Antibody variants against a Streptomyces AbrB/MazE/SpoVT family protein

The surface this antibody Fv covers consists of an arginine-bearing helix, the loop that follows it, and the neighbouring strands. The target is an AbrB/MazE/SpoVT family DNA-binding domain-containing protein from Streptomyces. Every structure and binding outcome described here is computed, not measured.

Target sequence: MNDGTPAQPRVVVEEPHDGRRRVRIDGEDVGVVVNAEELRRLLTRTGLTDEDTPVDDPRLIDWQGGGPDDWPAA

Starting design: VH: QVQLVQSGAEVKKPGASVKVSCKAFGYTKNVLLVHWVRQAPGQGLEWVGWINTNNGRTNYAQKFQGRVTMTRDTSISTAYMELSRLRSDDTAVYYCARFGGPYDPFSGFAYWGQGTMVTVSS VL: DIQMTQSPSSVSASVGDRVTIACRASQSVFSALNWYQQRPGKAPQLLIYAASKLLSGVPSRFSGSGSGTDFTLTINSLQPEDFATYYCQQDYTTPFTFGGGTKLEIK

Modelled complex:
């Protein structure tokens, strides 16, 4: 049933801890990345995106605790 | 645990087509790509392309563009690779392969089918 | 396309020896470099991924090192089951390319 509810982003990038962010896809932990390029590679390797998909699309990716440029070490 | 089982060996004449199947057991929900790699007798490994089993998108190595078609049937967890206008240098073992599971997305090809020998001879 | 150059093309060695195999990429692949072992008539088997990470179940005598363009597979204390062909492979960008292989033979 298509209930018209806006789709929740399938990908969640959790808040950074020590320059690392945990990634969840449909609620499942799929790994830890340390920058936007590693996230891009993770998503393309799983097949959720193609190589050219931007990682800043809020319909696809829920960035928690800062955007794709925010990777504080402490 | 993922297991990939491929269709049996094929003998073809030049100019024909071949379609190899790869059935997956133990499917991982968020690892959607099936890759194809071939190996000519006594030679190295050559990546052919991938198919996204969820949406049917493909990515082919330029060498095979125009001759390879990858498809899938999600109802039986099976991916296919069809190579057309076969020539003798297409003789090879064709493997399907997948990256490791979602808990280590950066692993290489951790899962391989047993290989399908395709022989092209007149 | 990223060219992967393996050397040597073959190595003759004895059980107990240390063997080193080199792999060079034509441009940086960062750490996206894998090593496979292939026995005759069998599919390749992943040994090492991400340049240096050992796949679960692979003996600790195998190790990988390097980043960027230059990579090395090392086998310490060679065992009889290690006589096989070894391939490096980059998975940084498509097409994912393999080295030409290194055949490891018993002396």
């Amino acid at each position: 049933m298509n209930d018209g509810t806006p789709a929740q982003p399938r990908v969640v990038v959790e808040e950074p801890h020590d320059g690392r962010r945990r990634v969840r896809i449909d609620g499942e932990d799929v790994g830890v990345v340390v920058n936007a390029e590693e996230l891009r590679r993770l998503l393309t390797r799983t097949g959720l995106t193609d190589e050219d998909t931007p990682v800043d699309d809020p319909r696809l990716i829920d960035w928690q605790g800062g955007g794709p440029d925010d990777w504080p070490a402490a | 645990q993922v297991q990939l089982v491929q269709s049996g060996a094929e003998v073809k004449k030049p100019g024909a087509s071949v379609k190899v199947s790869c059935k997956a057991f133990g499917y991982t929900k968020n690892v959607l790509l099936v890759h194809w790699v071939r190996q000519a007798p006594g030679q190295g490994l050559e990546w052919v392309g991938w198919i996204n089993t969820n949406n049917g998108r493909t990515n082919y190595a330029q060498k095979f563009q125009g001759r390879v078609t990858m498809t899938r049937d999600t109802s039986i967890s099976t991916a296919y690779m069809e190579l057309s206008r076969l020539r003798s240098d297409d003789t090879a073992v064709y493997y399907c392969a997948r990256f490791g599971g979602p808990y280590d997305p950066f692993s290489g090809f951790a899962y391989w089918g047993q290989g399908t020998m395709v022989t092209v001879s007149s | 396309d990223i060219q992967m150059t393996q050397s040597p093309s073959s190595v003759s060695a004895s059980v107990g020896d240390r063997v080193t195999i080199a792999c060079r990429a034509s441009q940086s692949v960062f750490s996206a470099l894998n090593w496979y072992q292939q026995r005759p008539g069998k599919a390749p088997q992943l040994l090492i991924y991400a340049a240096s990470k050992l796949l679960s179940g692979v003996p600790s005598r195998f190790s990988g090192s390097g980043s960027g363009t230059d990579f090395t597979l090392t086998i310490n204390s060679l065992q009889p089951e290690d006589f096989a062909t070894y391939y490096c492979q980059q998975d940084y960008t498509t097409p994912f390319t393999f080295g030409g292989g290194t055949k490891l033979e018993i002396k």

Numbering is sequential along each chain. Binder residues are marked heavy or light, and all others belong to the target. At the start, heavy CDR-H3 and light CDR-L3 meet the helix around Arg41, Leu42 and Arg45, while heavy CDR-H1 and CDR-H2 hold the stretch from Thr46 to Asp50. Each candidate is made from, and compared with, the working design, meaning the best so far.

1. When it comes to heavy p.Phe99Tyr with heavy p.Phe106Trp, predicted binding gets much worse. In CDR-H3, heavy Phe99 rests against Arg45, and heavy Phe106 nestles among Val33, Glu38, Arg41, Leu42 and Arg45. The candidate cannot be placed reliably on the target. An added hydroxyl or a larger ring may crowd this patch, but their effects cannot be separated.

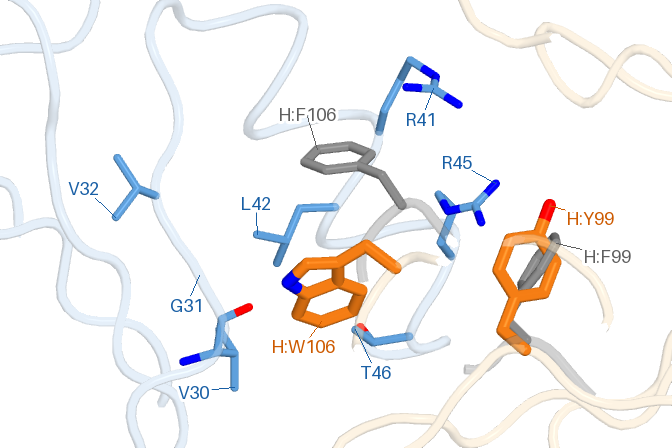
Heavy p.Phe99Tyr and p.Phe106Trp laid onto the earlier pose near Arg41, Leu42 and Arg45, with old side chains gray, new ones orange and target residues blue. These views use one predicted model apiece and draw its polar contacts as dashes; the description keeps to bonds found in a majority of the models.

2. For the heavy p.Pro105Asp candidate, binding is expected to deteriorate sharply. The CDR-H3 proline lies against Leu42 and hydrogen bonds through its backbone to Arg45. With aspartate, no dependable pose emerges. Putting a charge beside a leucine while loosening the loop's backbone is a plausible cause.

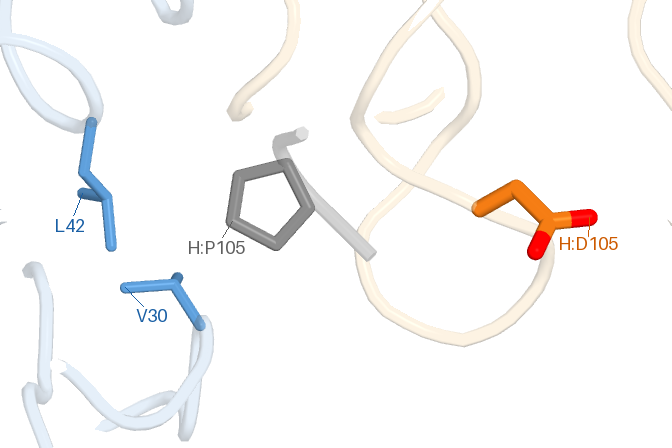
Heavy p.Pro105Asp laid onto the earlier pose beside Val30 and Leu42.

3. The heavy p.Leu33Phe candidate is predicted to bind far less strongly than the working design. This CDR-H1 leucine sits against Gly47, where the lack of a side chain lets it approach the target's backbone. Phenylalanine stays hydrophobic but leaves the complex uncertain, which suggests that shape matters here.

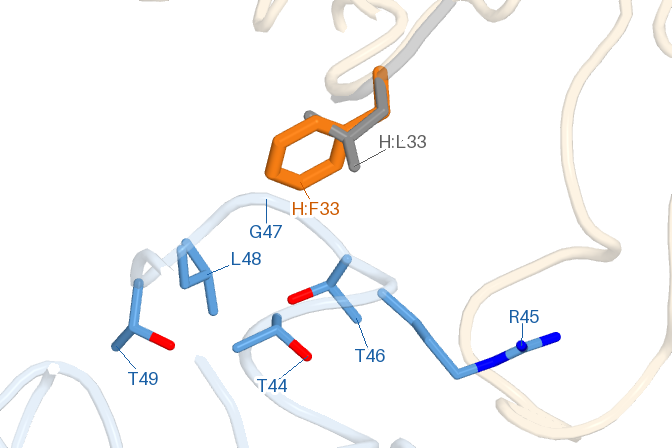
Heavy p.Leu33Phe overlaid on the earlier pose, with Thr44 through Thr49.

4. For heavy p.Leu33Glu, computed binding is much lower. The nonpolar side chain facing Gly47 becomes a carboxylate, and no trustworthy arrangement results. A charge probably pays heavily for shedding water against this stretch of backbone.

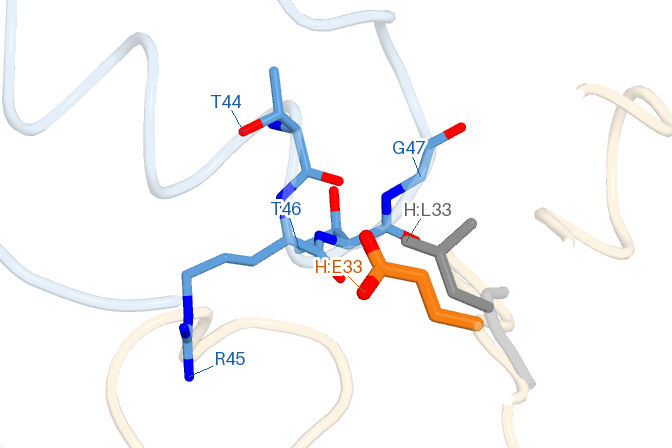
Heavy p.Leu33Glu overlaid on the earlier pose, with Thr44 through Gly47.

5. Carrying heavy p.Phe99Asp and heavy p.Tyr103His, the binder is severely impaired in predicted binding. Beforehand, heavy Phe99 leans on Arg45, while heavy Tyr103, also in CDR-H3, only grazes Asp29. Aspartate could in principle pair with the arginine, but there is no credible pose to support that. Losing the ring against Arg45 may be the cost, though neither replacement is tested alone.

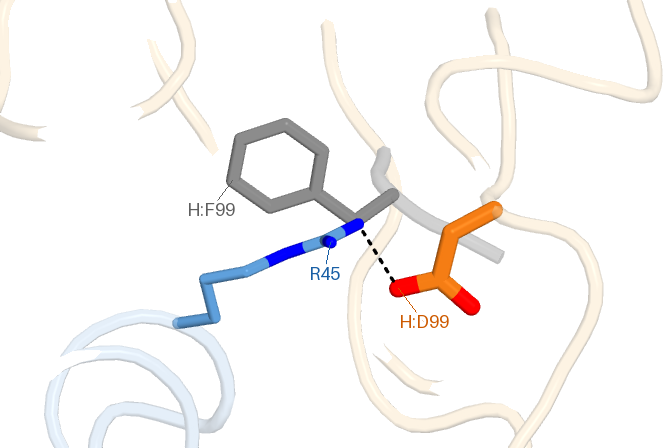
Heavy p.Phe99Asp beside Arg45.

6. Now, with heavy p.Leu33Asn, modelled binding gets far worse. Asparagine branches much as leucine does, but offers Gly47 a polar amide in place of methyl groups. The binder finds no settled position, so a roughly similar outline appears insufficient.

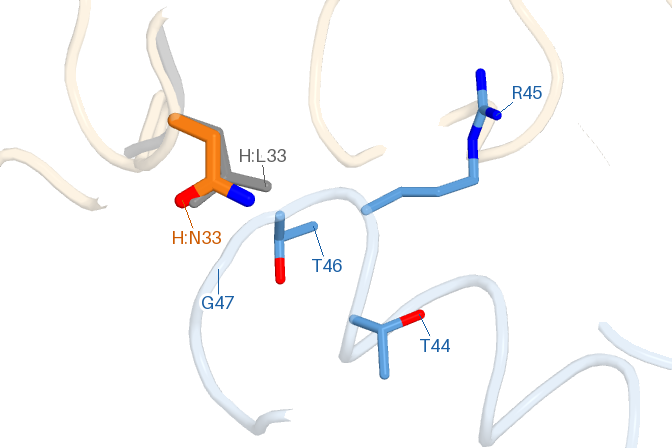
Heavy p.Leu33Asn laid onto the earlier pose near Thr46 and Gly47.

7. For the heavy p.Leu33Ser candidate, predicted binding deteriorates greatly. Serine is small and polar, and probably cannot fill the space leucine occupies against Gly47. The complex is too uncertain to assign new contacts.

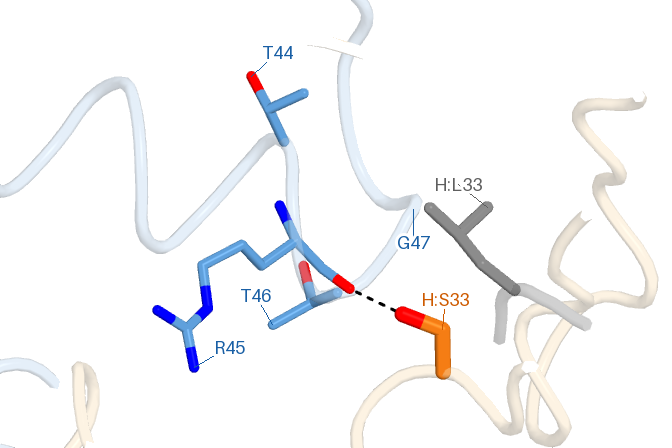
Heavy p.Leu33Ser with Thr44, Arg45, Thr46 and Gly47.

8. The heavy p.Lys29Phe candidate is expected to bind much more weakly than the working design. This CDR-H1 lysine only brushes Asp26, yet phenylalanine leaves no convincing pose. So faint a contact does not explain the loss; the loop's conformation, or its charge near an acidic patch, may be involved.

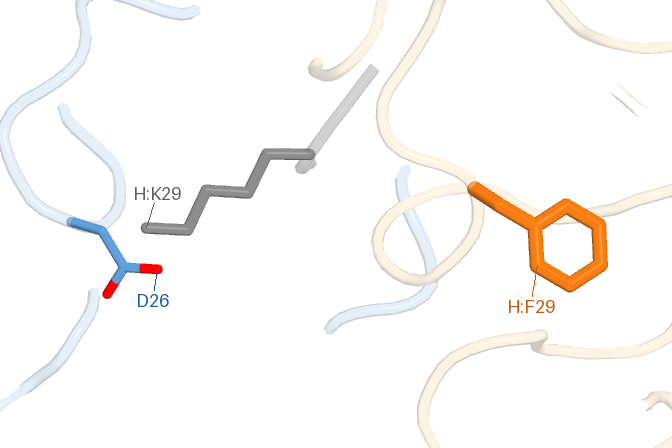
Heavy p.Lys29Phe overlaid on the earlier pose beside Asp26.

9. For heavy p.Pro102Glu, predicted binding is higher. The CDR-H3 proline rests on Val30, whereas the glutamate keeps no consistent contact with the target. Elsewhere, light Tyr92 gains a hydrogen bond to Glu37, so the benefit may come indirectly from a small shift in how the Fv sits. This candidate becomes the working design.

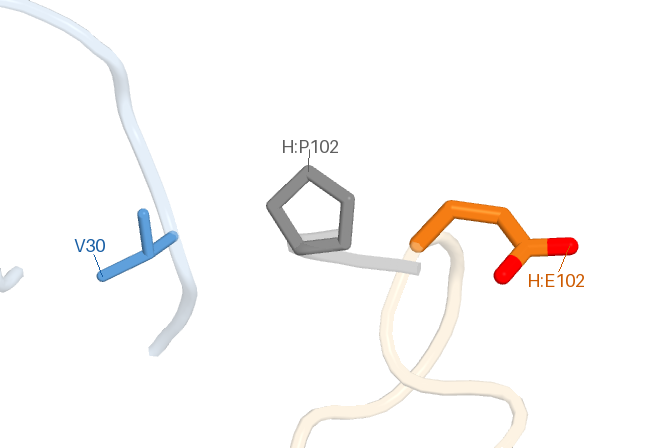
Heavy p.Pro102Glu with Val30.

10. Carrying heavy p.Leu33Gln, the binder is greatly impaired in modelled binding relative to the new working design. Leucine still covers Gly47 in that design, and glutamine gives no reliable placement. As glutamine is neutral, the earlier loss with glutamate seems to involve more than charge, most likely the loss of leucine's nonpolar fit.

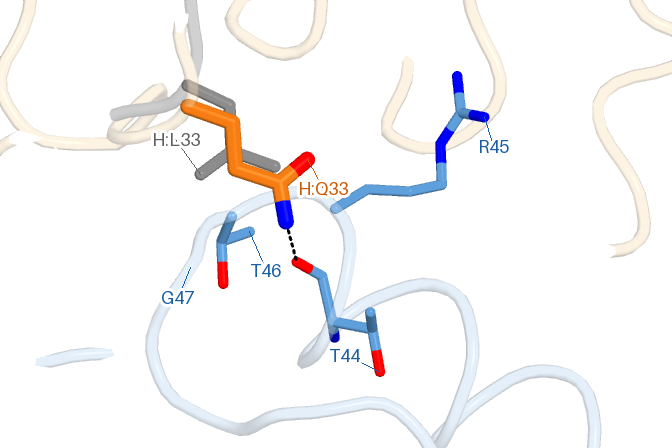
Heavy p.Leu33Gln beside Thr44 through Gly47.

11. When it comes to heavy p.Leu32Phe with heavy p.Phe99Tyr, computed binding gets much worse. Heavy Leu32 in CDR-H1 lies across Thr46 and Gly47 and shares a main-chain hydrogen bond with Thr46, while heavy Phe99 meets Arg45. Extra bulk could disturb either site, and the candidate's position is unresolved. Both candidates with heavy Tyr99 fare badly, but each carries a second replacement.

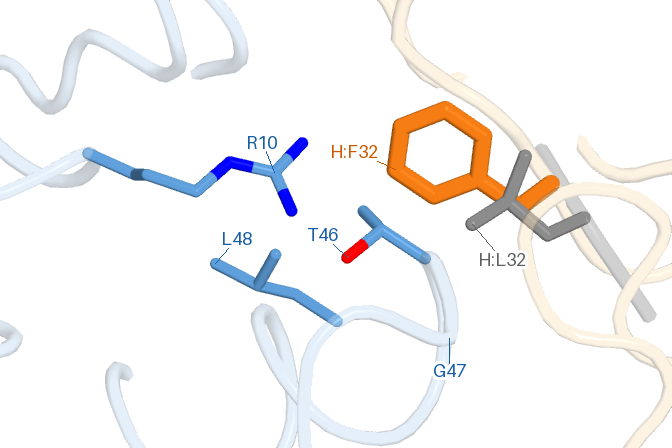
Heavy p.Leu32Phe with Arg10, Thr46, Gly47 and Leu48.

12. For the heavy p.Leu33Tyr candidate, binding is predicted to deteriorate steeply. A phenol ring replaces the leucine at Gly47, and again no secure pose appears. With aromatic, small, amide and acidic side chains all losing heavily, the site seems to need both leucine's size and its aliphatic character.

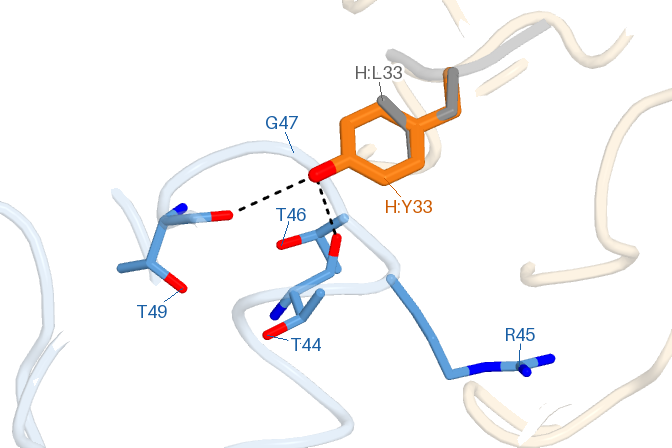
Heavy p.Leu33Tyr near Thr46, Gly47 and Thr49.

13. The candidate with heavy p.Lys29Arg and heavy p.Asn52His is predicted to bind less strongly than the working design. In that design, heavy Lys29 lies against Glu28 and forms a salt bridge with it. Arginine keeps the bridge and adds a hydrogen bond to the Asp26 backbone. In CDR-H2, histidine preserves the asparagine's hydrogen bond to the Gly47 backbone and also presses against that residue. However, heavy Arg57 loses its packing against Asp50, and light Tyr92 its bond to Glu37. The larger side chains may gain local contacts at the expense of the overall fit.

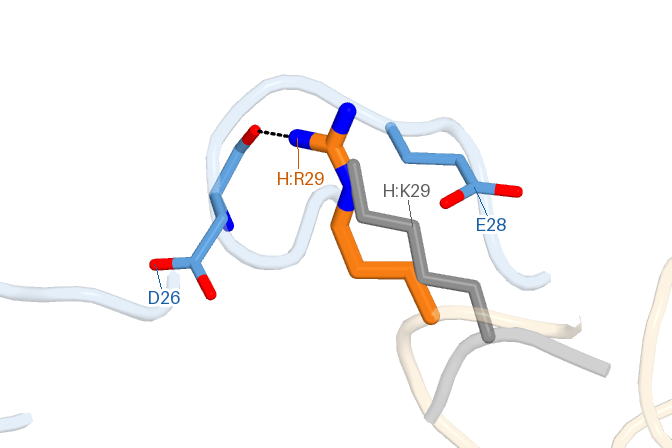
Heavy p.Lys29Arg with Asp26 and Glu28.

14. For heavy p.Lys29Asn with heavy p.Phe106Gln, expected binding is far lower. The pair removes both the charge that bridges to Glu28 and the ring lodged among Val33, Glu38, Arg41, Leu42 and Arg45. No well-defined complex remains. Two neutral amides are probably poor substitutes, though either replacement could account for the loss.

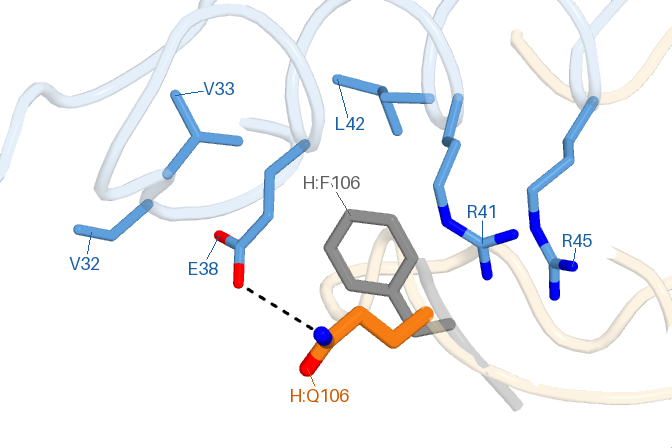
Heavy p.Phe106Gln among Val33, Glu38, Arg41, Leu42 and Arg45.

15. Carrying heavy p.Glu102Pro and heavy p.Ser107Ile, the binder is improved in predicted binding. Where glutamate has no lasting contact, the restored proline skims Asp29, Val30 and Gly31. Isoleucine, also in CDR-H3, keeps the serine's backbone hydrogen bond to Arg45. Heavy Lys29 loses its bridge to Glu28 and heavy Arg57 its packing against Asp50, so the contacts do not explain the gain. Still, this candidate differs from the start only by heavy Ile107 and outranks a design that already beats the start, which points to the isoleucine as helpful. Both replacements are carried forward.

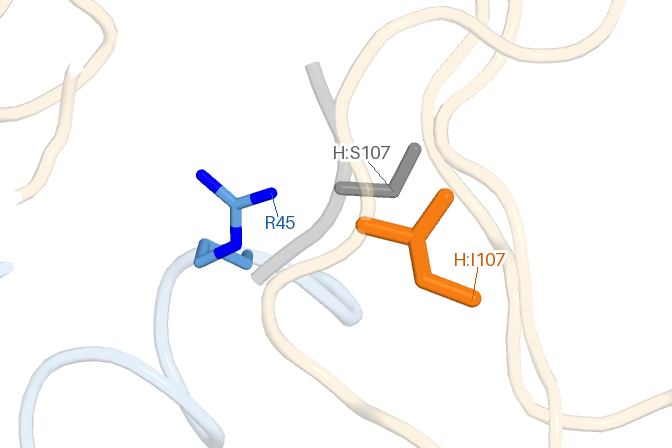
Heavy p.Ser107Ile beside Arg45.

16. Now, with heavy p.Asn54Glu, modelled binding gets better. The CDR-H2 asparagine has no regular partner on the target, whereas glutamate forms a salt bridge with Arg10. Its longer reach and negative charge probably let it draw this loop arginine into the interface. The replacement joins the working design.

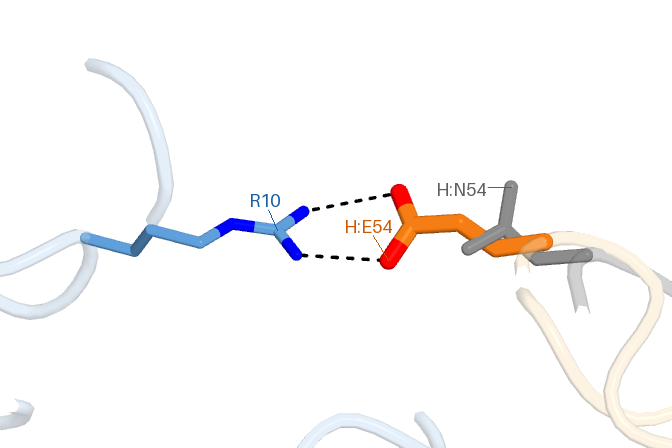
Heavy p.Asn54Glu with Arg10.

The best design overall is candidate 16, which differs from the start by heavy p.Asn54Glu and heavy p.Ser107Ile. It ranks far above the start in predicted binding, and its interface is modelled with moderate confidence.

Final design: VH: QVQLVQSGAEVKKPGASVKVSCKAFGYTKNVLLVHWVRQAPGQGLEWVGWINTENGRTNYAQKFQGRVTMTRDTSISTAYMELSRLRSDDTAVYYCARFGGPYDPFIGFAYWGQGTMVTVSS VL: DIQMTQSPSSVSASVGDRVTIACRASQSVFSALNWYQQRPGKAPQLLIYAASKLLSGVPSRFSGSGSGTDFTLTINSLQPEDFATYYCQQDYTTPFTFGGGTKLEIK

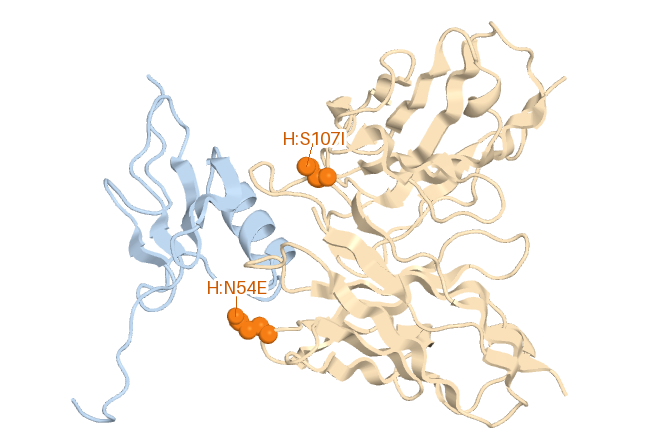
The whole final complex, with the target pale blue, the binder pale orange, and heavy Glu54 and heavy Ile107 as orange spheres.

The predictions favor a binder that surrounds the helix with rings and answers its arginines with negative charge. Heavy Phe99, Pro105 and Phe106 together cover Glu38, Arg41, Leu42 and Arg45, and the CDR-H3 backbone hydrogen bonds to Arg45. Light Asp91 bridges to both arginines, and light Tyr92 lies against Arg41. Beyond the helix, heavy Leu32, Leu33 and Asn52 gather around Gly47, heavy Arg57 pairs with Asp50, and light Thr94 bonds to Glu51. On the strand side, heavy Tyr27 and Asn30 bond to Glu28. Several of these positions, including all those in the light chain, are never varied, so their roles rest on the modelled contacts alone.

The clearest predicted preferences are leucine at heavy 33, proline over aspartate at heavy 105, lysine over phenylalanine at heavy 29, isoleucine over serine at heavy 107, and a glutamate at heavy 54 to reach Arg10. The predictions argue against aromatic, polar or acidic side chains at heavy 33. Less firmly, because the evidence comes from paired replacements, they also favor keeping the phenylalanines at heavy 99 and 106 and avoiding extra bulk at heavy 32 and 52.